Q: How does a binder grip an exposed strand edge surrounded by acidic side chains? That is the problem posed by this site on a Post-SET domain-containing protein from Bacillaceae.

The target is: MKVGEAVEQSPLLVEVLPSLAKQIKNYFTNNISRFELGIQVDTLRIKTLCDCGEPDCGSFYLTTYEEDRDIEEFNLDGIGTIETQNGLITFIEIFPSPEGNHIRNTLKDNGVLY

The starting minibinder, of 86 residues, is: NNASNLSEEEKRRLLEVAKEYLIAFFKEKDFKLKKRALRKLMFALNQNGVQAIARMKGDDVSIIVDDEEIQKVLDEMIEELRKELQ

Backbone model:
């Protein structure tokens, strides 16, 4: 058992990926007027990396993730998609790209696992 | 950065791709595979500069895009496929 490491490895999105967090918050607040989702961004914690196998994929799950049949998908121009379930942001898809690779490496450097 | 930058032929090609993914969506019974079909459609829209919001509720889907011509065709397409394949 690795005492404390797994429990202490749910970092805040805004702290680990502040630029991405700002972009997502701006999208929800200014582009589509989903203010509640914009506010939610400040509370999101990163759970795990996506294990899709793409070498440049930066996609990741948030601690809010649950399997649900009522979902929304928002495409975030030039980056990927944002998925919500029952009004909670649960998954950020980052299309394979050099930026996706940088995001994945940043998450790994902050202890986020698959 | 918007669908307004697409030629008429580019819109037709995008909508043909959209129809293929929507057919897959409505035919598929496994929720995870339905979601994968929807994500492929969202990717295609994104790659063409079309902003979109989709909602998947059970076996059904609705999509809002930022291009009026594409919106109209998608709405008609979804309605037809819902009636035909559900």
């Amino acid at each position: 058992m690795k005492v404390g490491e797994a429990v202490e490895q749910s970092p805040l999105l805004v702290e680990v990926l502040p630029s991405l967090a700002k972009q997502i918050k701006n999208y929800f607040t200014n582009n589509i007027s989903r203010f509640e989702l914009g506010i939610q961004v400040d509370t999101l914690r990163i759970k795990t990396l996506c294990d899709c196998g793409e070498p440049d994929c930066g996609s990741f799950y948030l601690t809010t993730y649950e399997e649900d049949r009522d979902i929304e998908e928002f495409n975030l121009d030039g980056i990927g998609t944002i998925e919500t379930q029952n009004g909670l942001i649960t998954f950020i898809e980052i299309f394979p790209s050099p930026e996706g690779n940088h995001i994945r490496n940043t998450l790994k450097d902050n202890g986020v696992l698959y | 950065n918007n669908a307004s930058n697409l030629s008429e032929e580019e819109k037709r090609r995008l909508l043909e791709v959209a129809k293929e993914y929507l057919i897959a969506f409505f035919k598929e019974k496994d929720f995870k595979l339905k979601k994968r079909a929807l994500r492929k459609l969202m990717f295609a829209l994104n790659q063409n500069g079309v902003q979109a919001i989709a909602r998947m509720k059970g076996d059904d889907v609705s999509i809002i895009v930022d291009d009026e011509e594409i919106q109209k065709v998608l709405d008609e397409m979804i309605e037809e496929l819902r009636k035909e394949l559900q």

A: The binder's first strand pairs with the backbone of target Ile71, Glu73 and Asn75. From its second helix, Lys35 and Arg39 form salt bridges to target glutamates, while Met42 lies across the target strand. Nothing here is measured: every structure and every effect on binding is a model's prediction.

Q: With that design as the parent, does L38R with A52N impair binding?

A: Yes, predicted binding is severely impaired. In the parent, Leu38 grazes target Glu73, and the Ala52 backbone pairs with target Asn75. The mutant has no reliable pose, so neither substitution can be singled out. Both are dropped.

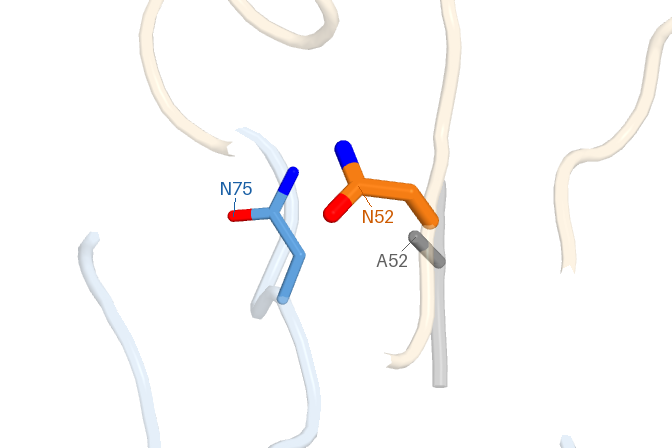
A52N is shown beside target Asn75, with the old side chain gray, the new one orange and the target blue. Throughout, dashed lines are the polar contacts of just the one model drawn; the text counts only contacts that most of the models share.

Q: How's binding affected by V50S?

A: Hardly at all, by prediction. Either loop residue hydrogen-bonds to target Asn75 through its backbone, which may explain the tolerance, although binder Ala52 loses a bond to that asparagine. Valine stays.

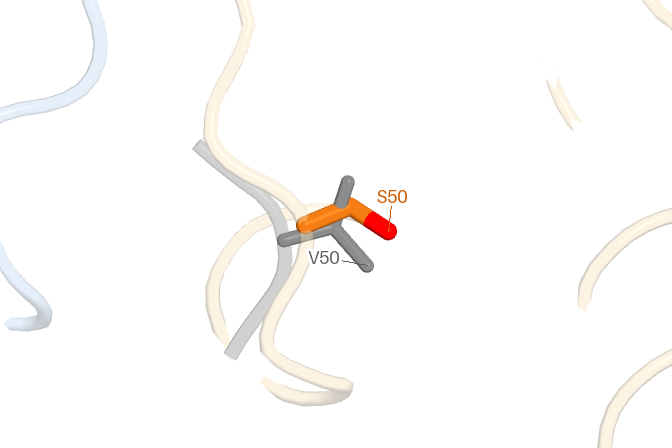
V50S is shown with no target residue near enough to draw.

Q: Is the A54N mutant a stronger binder?

A: No, it is predicted to be weaker. Binder Asn54 keeps the strand pairing with target Glu73 and adds hydrogen bonding and packing there. However, binder Ile53 leaves target Ile32, and binder Arg55 trades target Asp70 for Glu72. The larger side chain may shift the strand, and alanine stays.

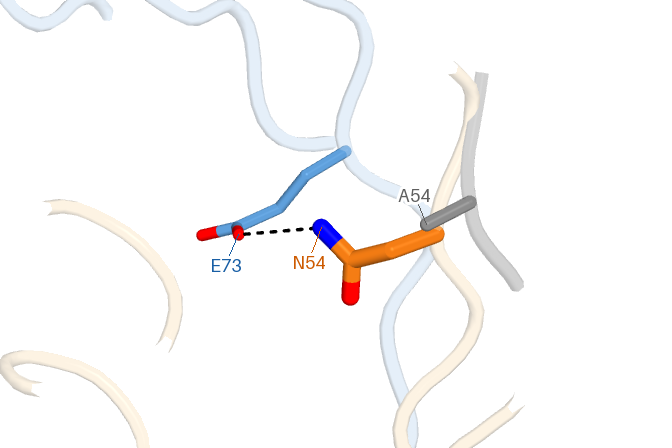
A54N is shown with target Glu73.

Q: I was wondering whether K35S, R39Y and M42S together make a weaker binder.

A: Yes, far weaker in the model, so the parent stands. Its Lys35 bridges to target Glu83, its Arg39 to Glu73 and Glu83, and its Met42 covers target Glu73 through Asn75. No convincing complex forms, plausibly because charge pairing and packing go at once.

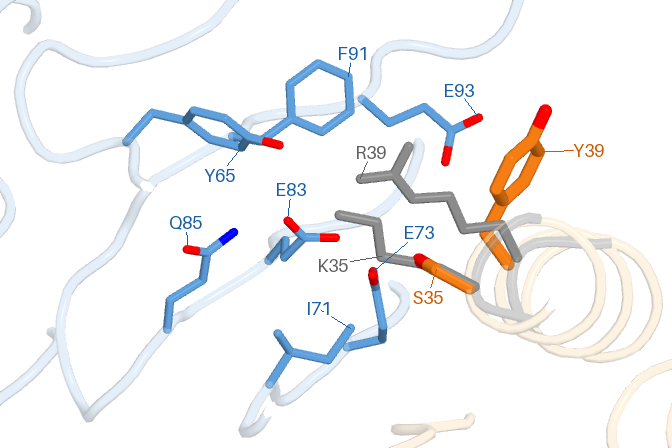
R39Y and K35S are overlaid on the parent's pose, near target Ile71, Glu73, Glu83 and Phe91.

Q: Is A54H with K57S likely to be harmful?

A: Yes, it is expected to be very harmful. On the binder strand, Ala54 pairs with target Glu73, while Lys57 only brushes target Arg69 and Asp70. Histidine may crowd the paired strands, but without a dependable pose that is conjecture. Neither is kept.

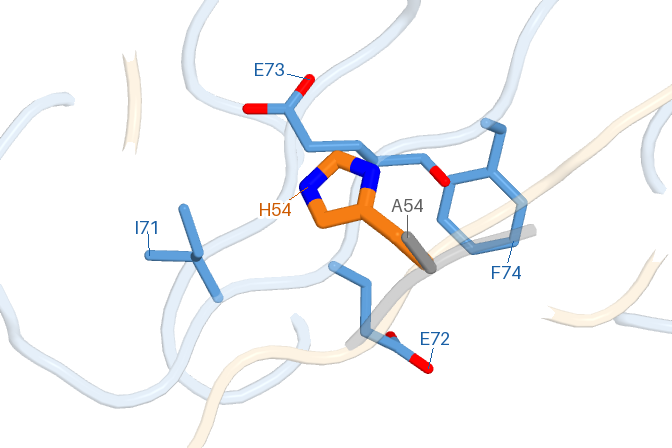
A54H is overlaid on the parent's pose, beside target Ile71 through Phe74.

Q: Real talk, is K57E bad news for binding?

A: No, the prediction is neutral. Binder Glu57 puts a negative charge near target Asp70, yet lysine made little contact, suggesting a peripheral position. The parent is unchanged.

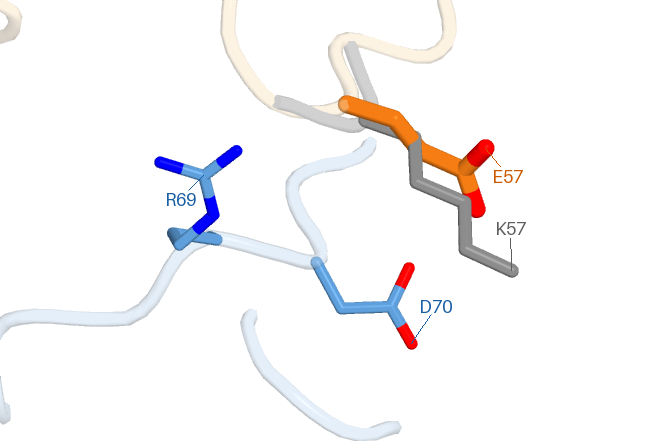
K57E is shown with target Arg69 and Asp70.

Q: Does N5S impair binding?

A: No, modelled binding is left intact. Neither residue in this binder loop makes lasting contact with the target, and asparagine stays.

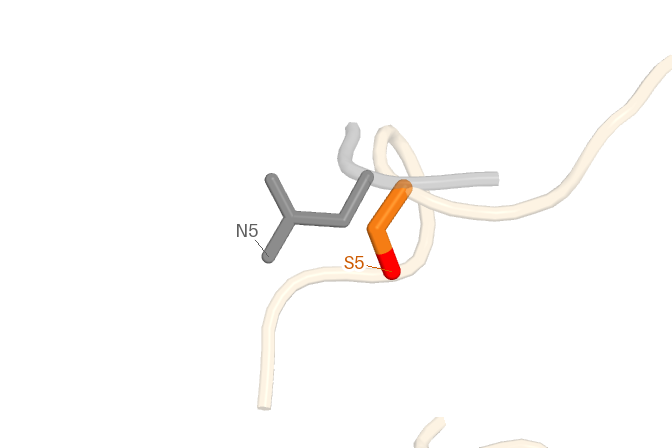
N5S is shown with no target residue in drawing range.

Q: How's binding affected by A52E with I53T?

A: Negatively, the model says. Binder Glu52 still touches target Asn75 but loses alanine's backbone pairing. Binder Thr53 keeps target Phe74 but, unlike isoleucine, misses Ile32. Either poorer pairing or reduced nonpolar contact could be responsible, and both substitutions are dropped.

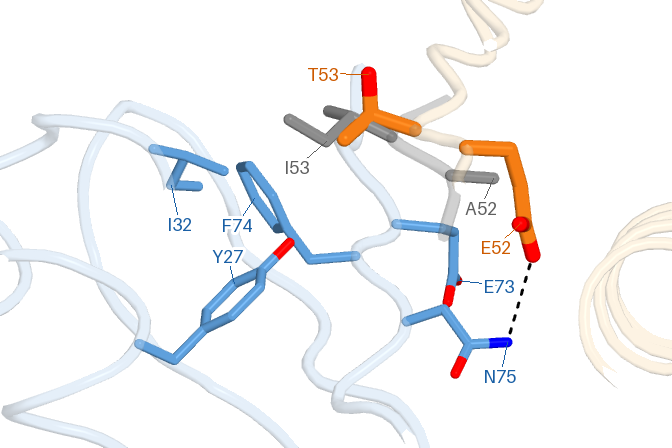
A52E and I53T are shown near target Ile32, Phe74 and Asn75.

Q: Is the mutant with K40R and R55V a stronger binder?

A: Yes, it is predicted to be stronger and becomes the parent. Binder position 40, on the helix, has no steady contact before or after. Val55 gives up arginine's salt bridge to target Asp70 and only skims Ile71 and Glu72. Meanwhile, binder Lys35 reaches target Tyr65, and binder Arg39 reaches target Glu93. Valine's preference for strands may help, but neither substitution is tested alone.

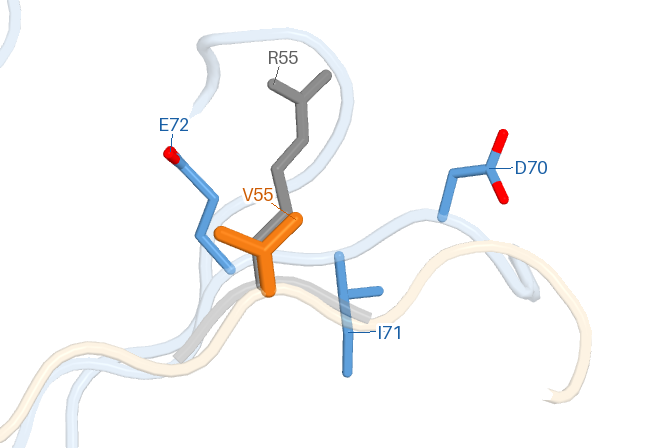
R55V is shown with target Asp70, Ile71 and Glu72.

Q: Might M56R make this a weaker binder?

A: Yes, much weaker by prediction. Binder Arg56 keeps methionine's pairing and packing with target Ile71 and adds a hydrogen bond to the target Arg69 backbone. But binder Phe31, Lys35 and Ile53 lose their packing against target Arg69, Ile71 and Ile32, respectively. A charge here may unsettle the nonpolar packing, and methionine stays.

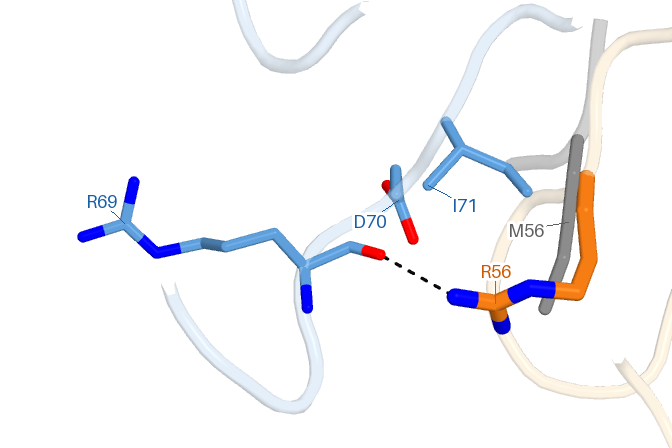
M56R is shown with target Arg69, Asp70 and Ile71.

Q: Is F31L likely to be harmful?

A: No, it is expected to be beneficial, and it carries forward. On the binder helix, Leu31 keeps contact with target Glu67 and Arg69 but not Asp68. Binder Lys35 gains a hydrogen bond to that aspartate's backbone and packs against target Glu83, while binder Arg39 meets target Thr81. The smaller side chain may let the helix settle.

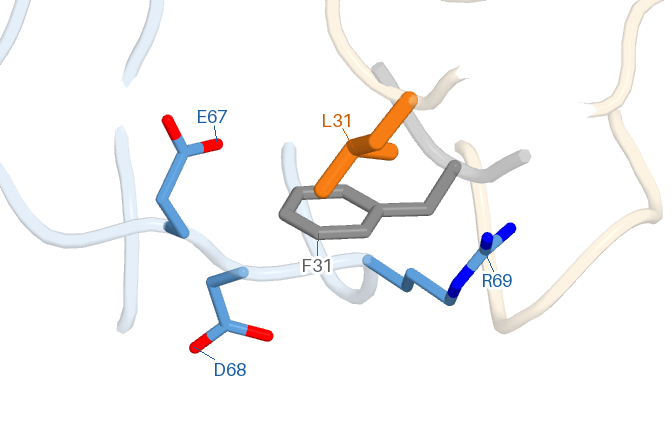
F31L is shown with target Glu67, Asp68 and Arg69.

Q: Is I53R with M56H bad news?

A: Yes, computed binding suffers badly, so the parent stands. Its Ile53 rests on target Phe74, and its Met56 on target Ile71. Polar replacements probably suit those hydrophobic partners poorly, though there is no trustworthy pose to inspect.

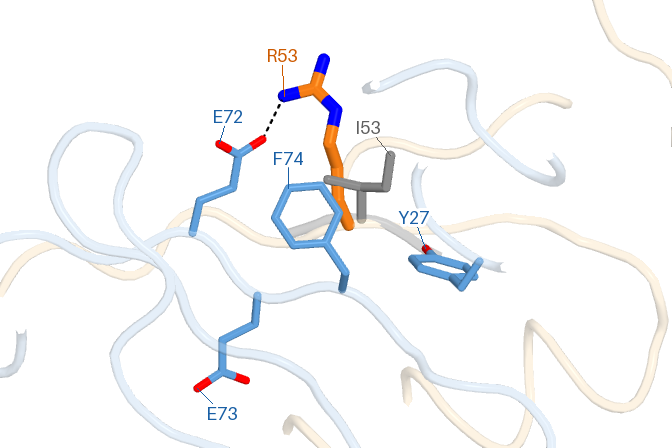
I53R is shown with target Tyr27 and Glu72 through Phe74.

Q: Do F43M, N46G and M56L together impair binding?

A: No, they improve predicted binding, and all enter the parent. On the binder helix, Phe43 touched target Gly80, whereas flexible Met43 spreads over Gly78, Ile79, Gly80 and Pro96. Binder Gly46 largely gives up asparagine's contact with target Asn75 and Asp77, and binder Gln47 reaches target Gly78. Binder Leu56 preserves the hold on target Ile71. A closer helix fit may outweigh the lost bridge from binder Arg39 to target Glu73, but the credit cannot be divided.

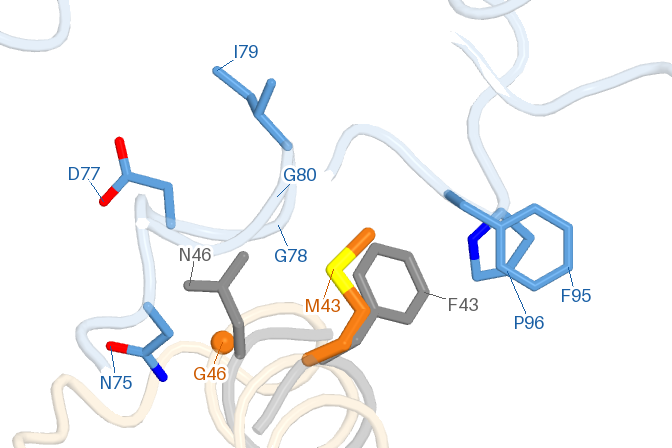
F43M and N46G are shown near target Asn75, Asp77 through Gly80, and Pro96.

Q: How's binding affected by L31F, A52I and I53M?

A: It isn't, really, in the model. Binder Phe31 touches target Arg69 instead of Ile71. Binder Ile52 keeps the pairing with target Asn75 and packs against it, while binder Met53 keeps target Phe74 but loses Ile32. Gains and losses may cancel, and none of these is kept.

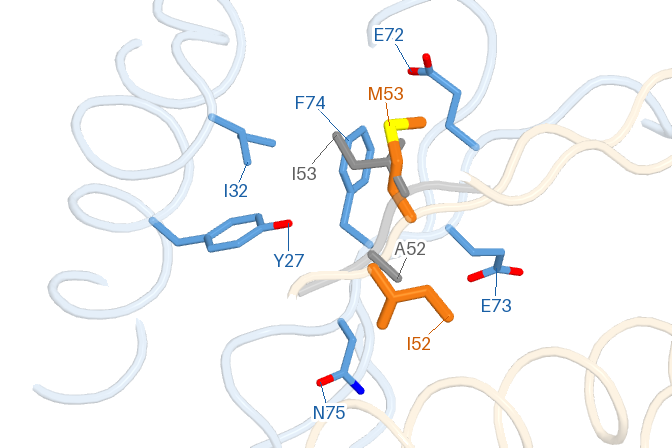
A52I and I53M are shown near target Ile32, Phe74 and Asn75.

Q: Is the G46A mutant a stronger binder?

A: No, it is computed to be weaker. Binder Ala46 gains packing against target Asn75, but binder Met43 loses target Gly78 and Ile79, and binder Gln47 also leaves Gly78. The added methyl seems to prop the helix away from that loop, so glycine stays.

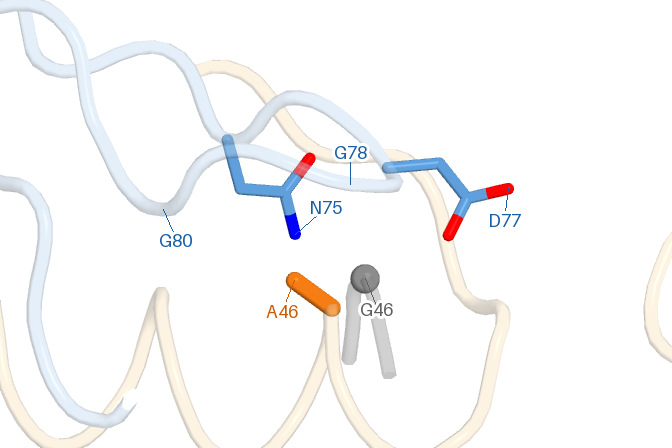
G46A is shown with target Asn75, Asp77, Gly78 and Gly80.

Q: I was wondering whether L41V weakens binding.

A: It is predicted to be just equivalent. Neither side chain at this helix position steadily touches the target. Binder Arg39 regains contact with target Glu73 and Thr81 without evident benefit, and leucine stays.

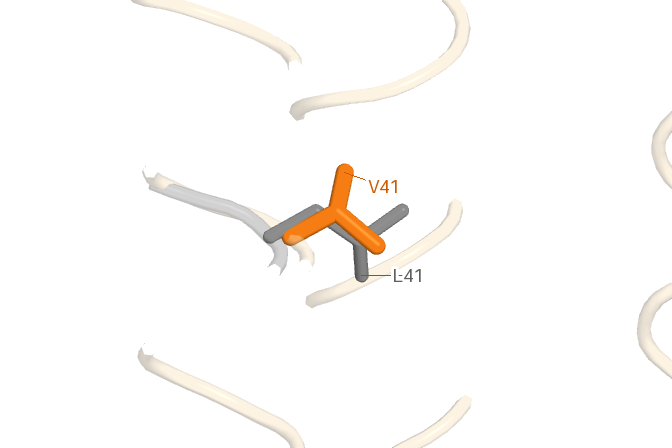
L41V is shown with no target residue close enough to include.

Q: Which design comes out best overall?

A: The one carrying F31L, K40R, F43M, N46G, R55V and M56L, which is predicted to bind far better than the start.

Its sequence is: NNASNLSEEEKRRLLEVAKEYLIAFFKEKDLKLKKRALRRLMMALGQNGVQAIAVLKGDDVSIIVDDEEIQKVLDEMIEELRKELQ

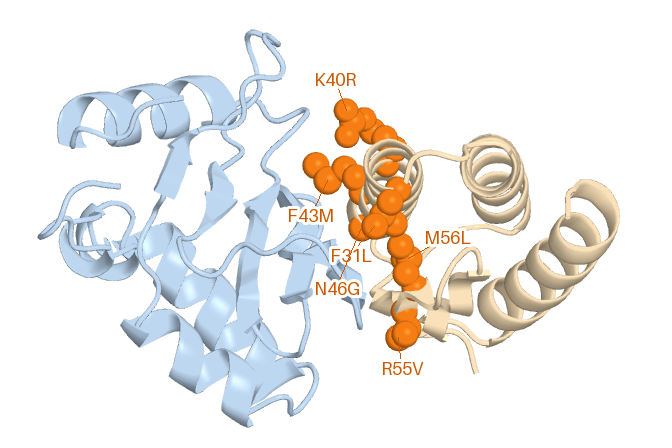
The final complex is shown with the target pale blue, the binder pale orange and side chains that differ from the start as orange spheres.

Q: What does this target want from a binder?

A: The predictions favor a strand whose positions 52, 54 and 56 pair with the backbone of target Asn75, Glu73 and Ile71. That strand does best with a small residue at 54 and nonpolar ones at 53 and 56, covering target Ile32, Phe74 and Ile71.

On the binder helix, they favor leucine at 31, positive charges at 35 and 39 facing the target's glutamates, and methionine at 42 over its strand. In the final complex, binder Arg40 also bridges to target Glu93. Methionine at binder position 43, with glycine at 46, fits the target loop around Gly78.

They argue against adding bulk at binder position 46, larger polar groups at 54, polar replacements at 53 or 56, and stripping the helix of its charges and packing together. Even on this acidic site, an added positive charge appears to be a poor trade for nonpolar fit.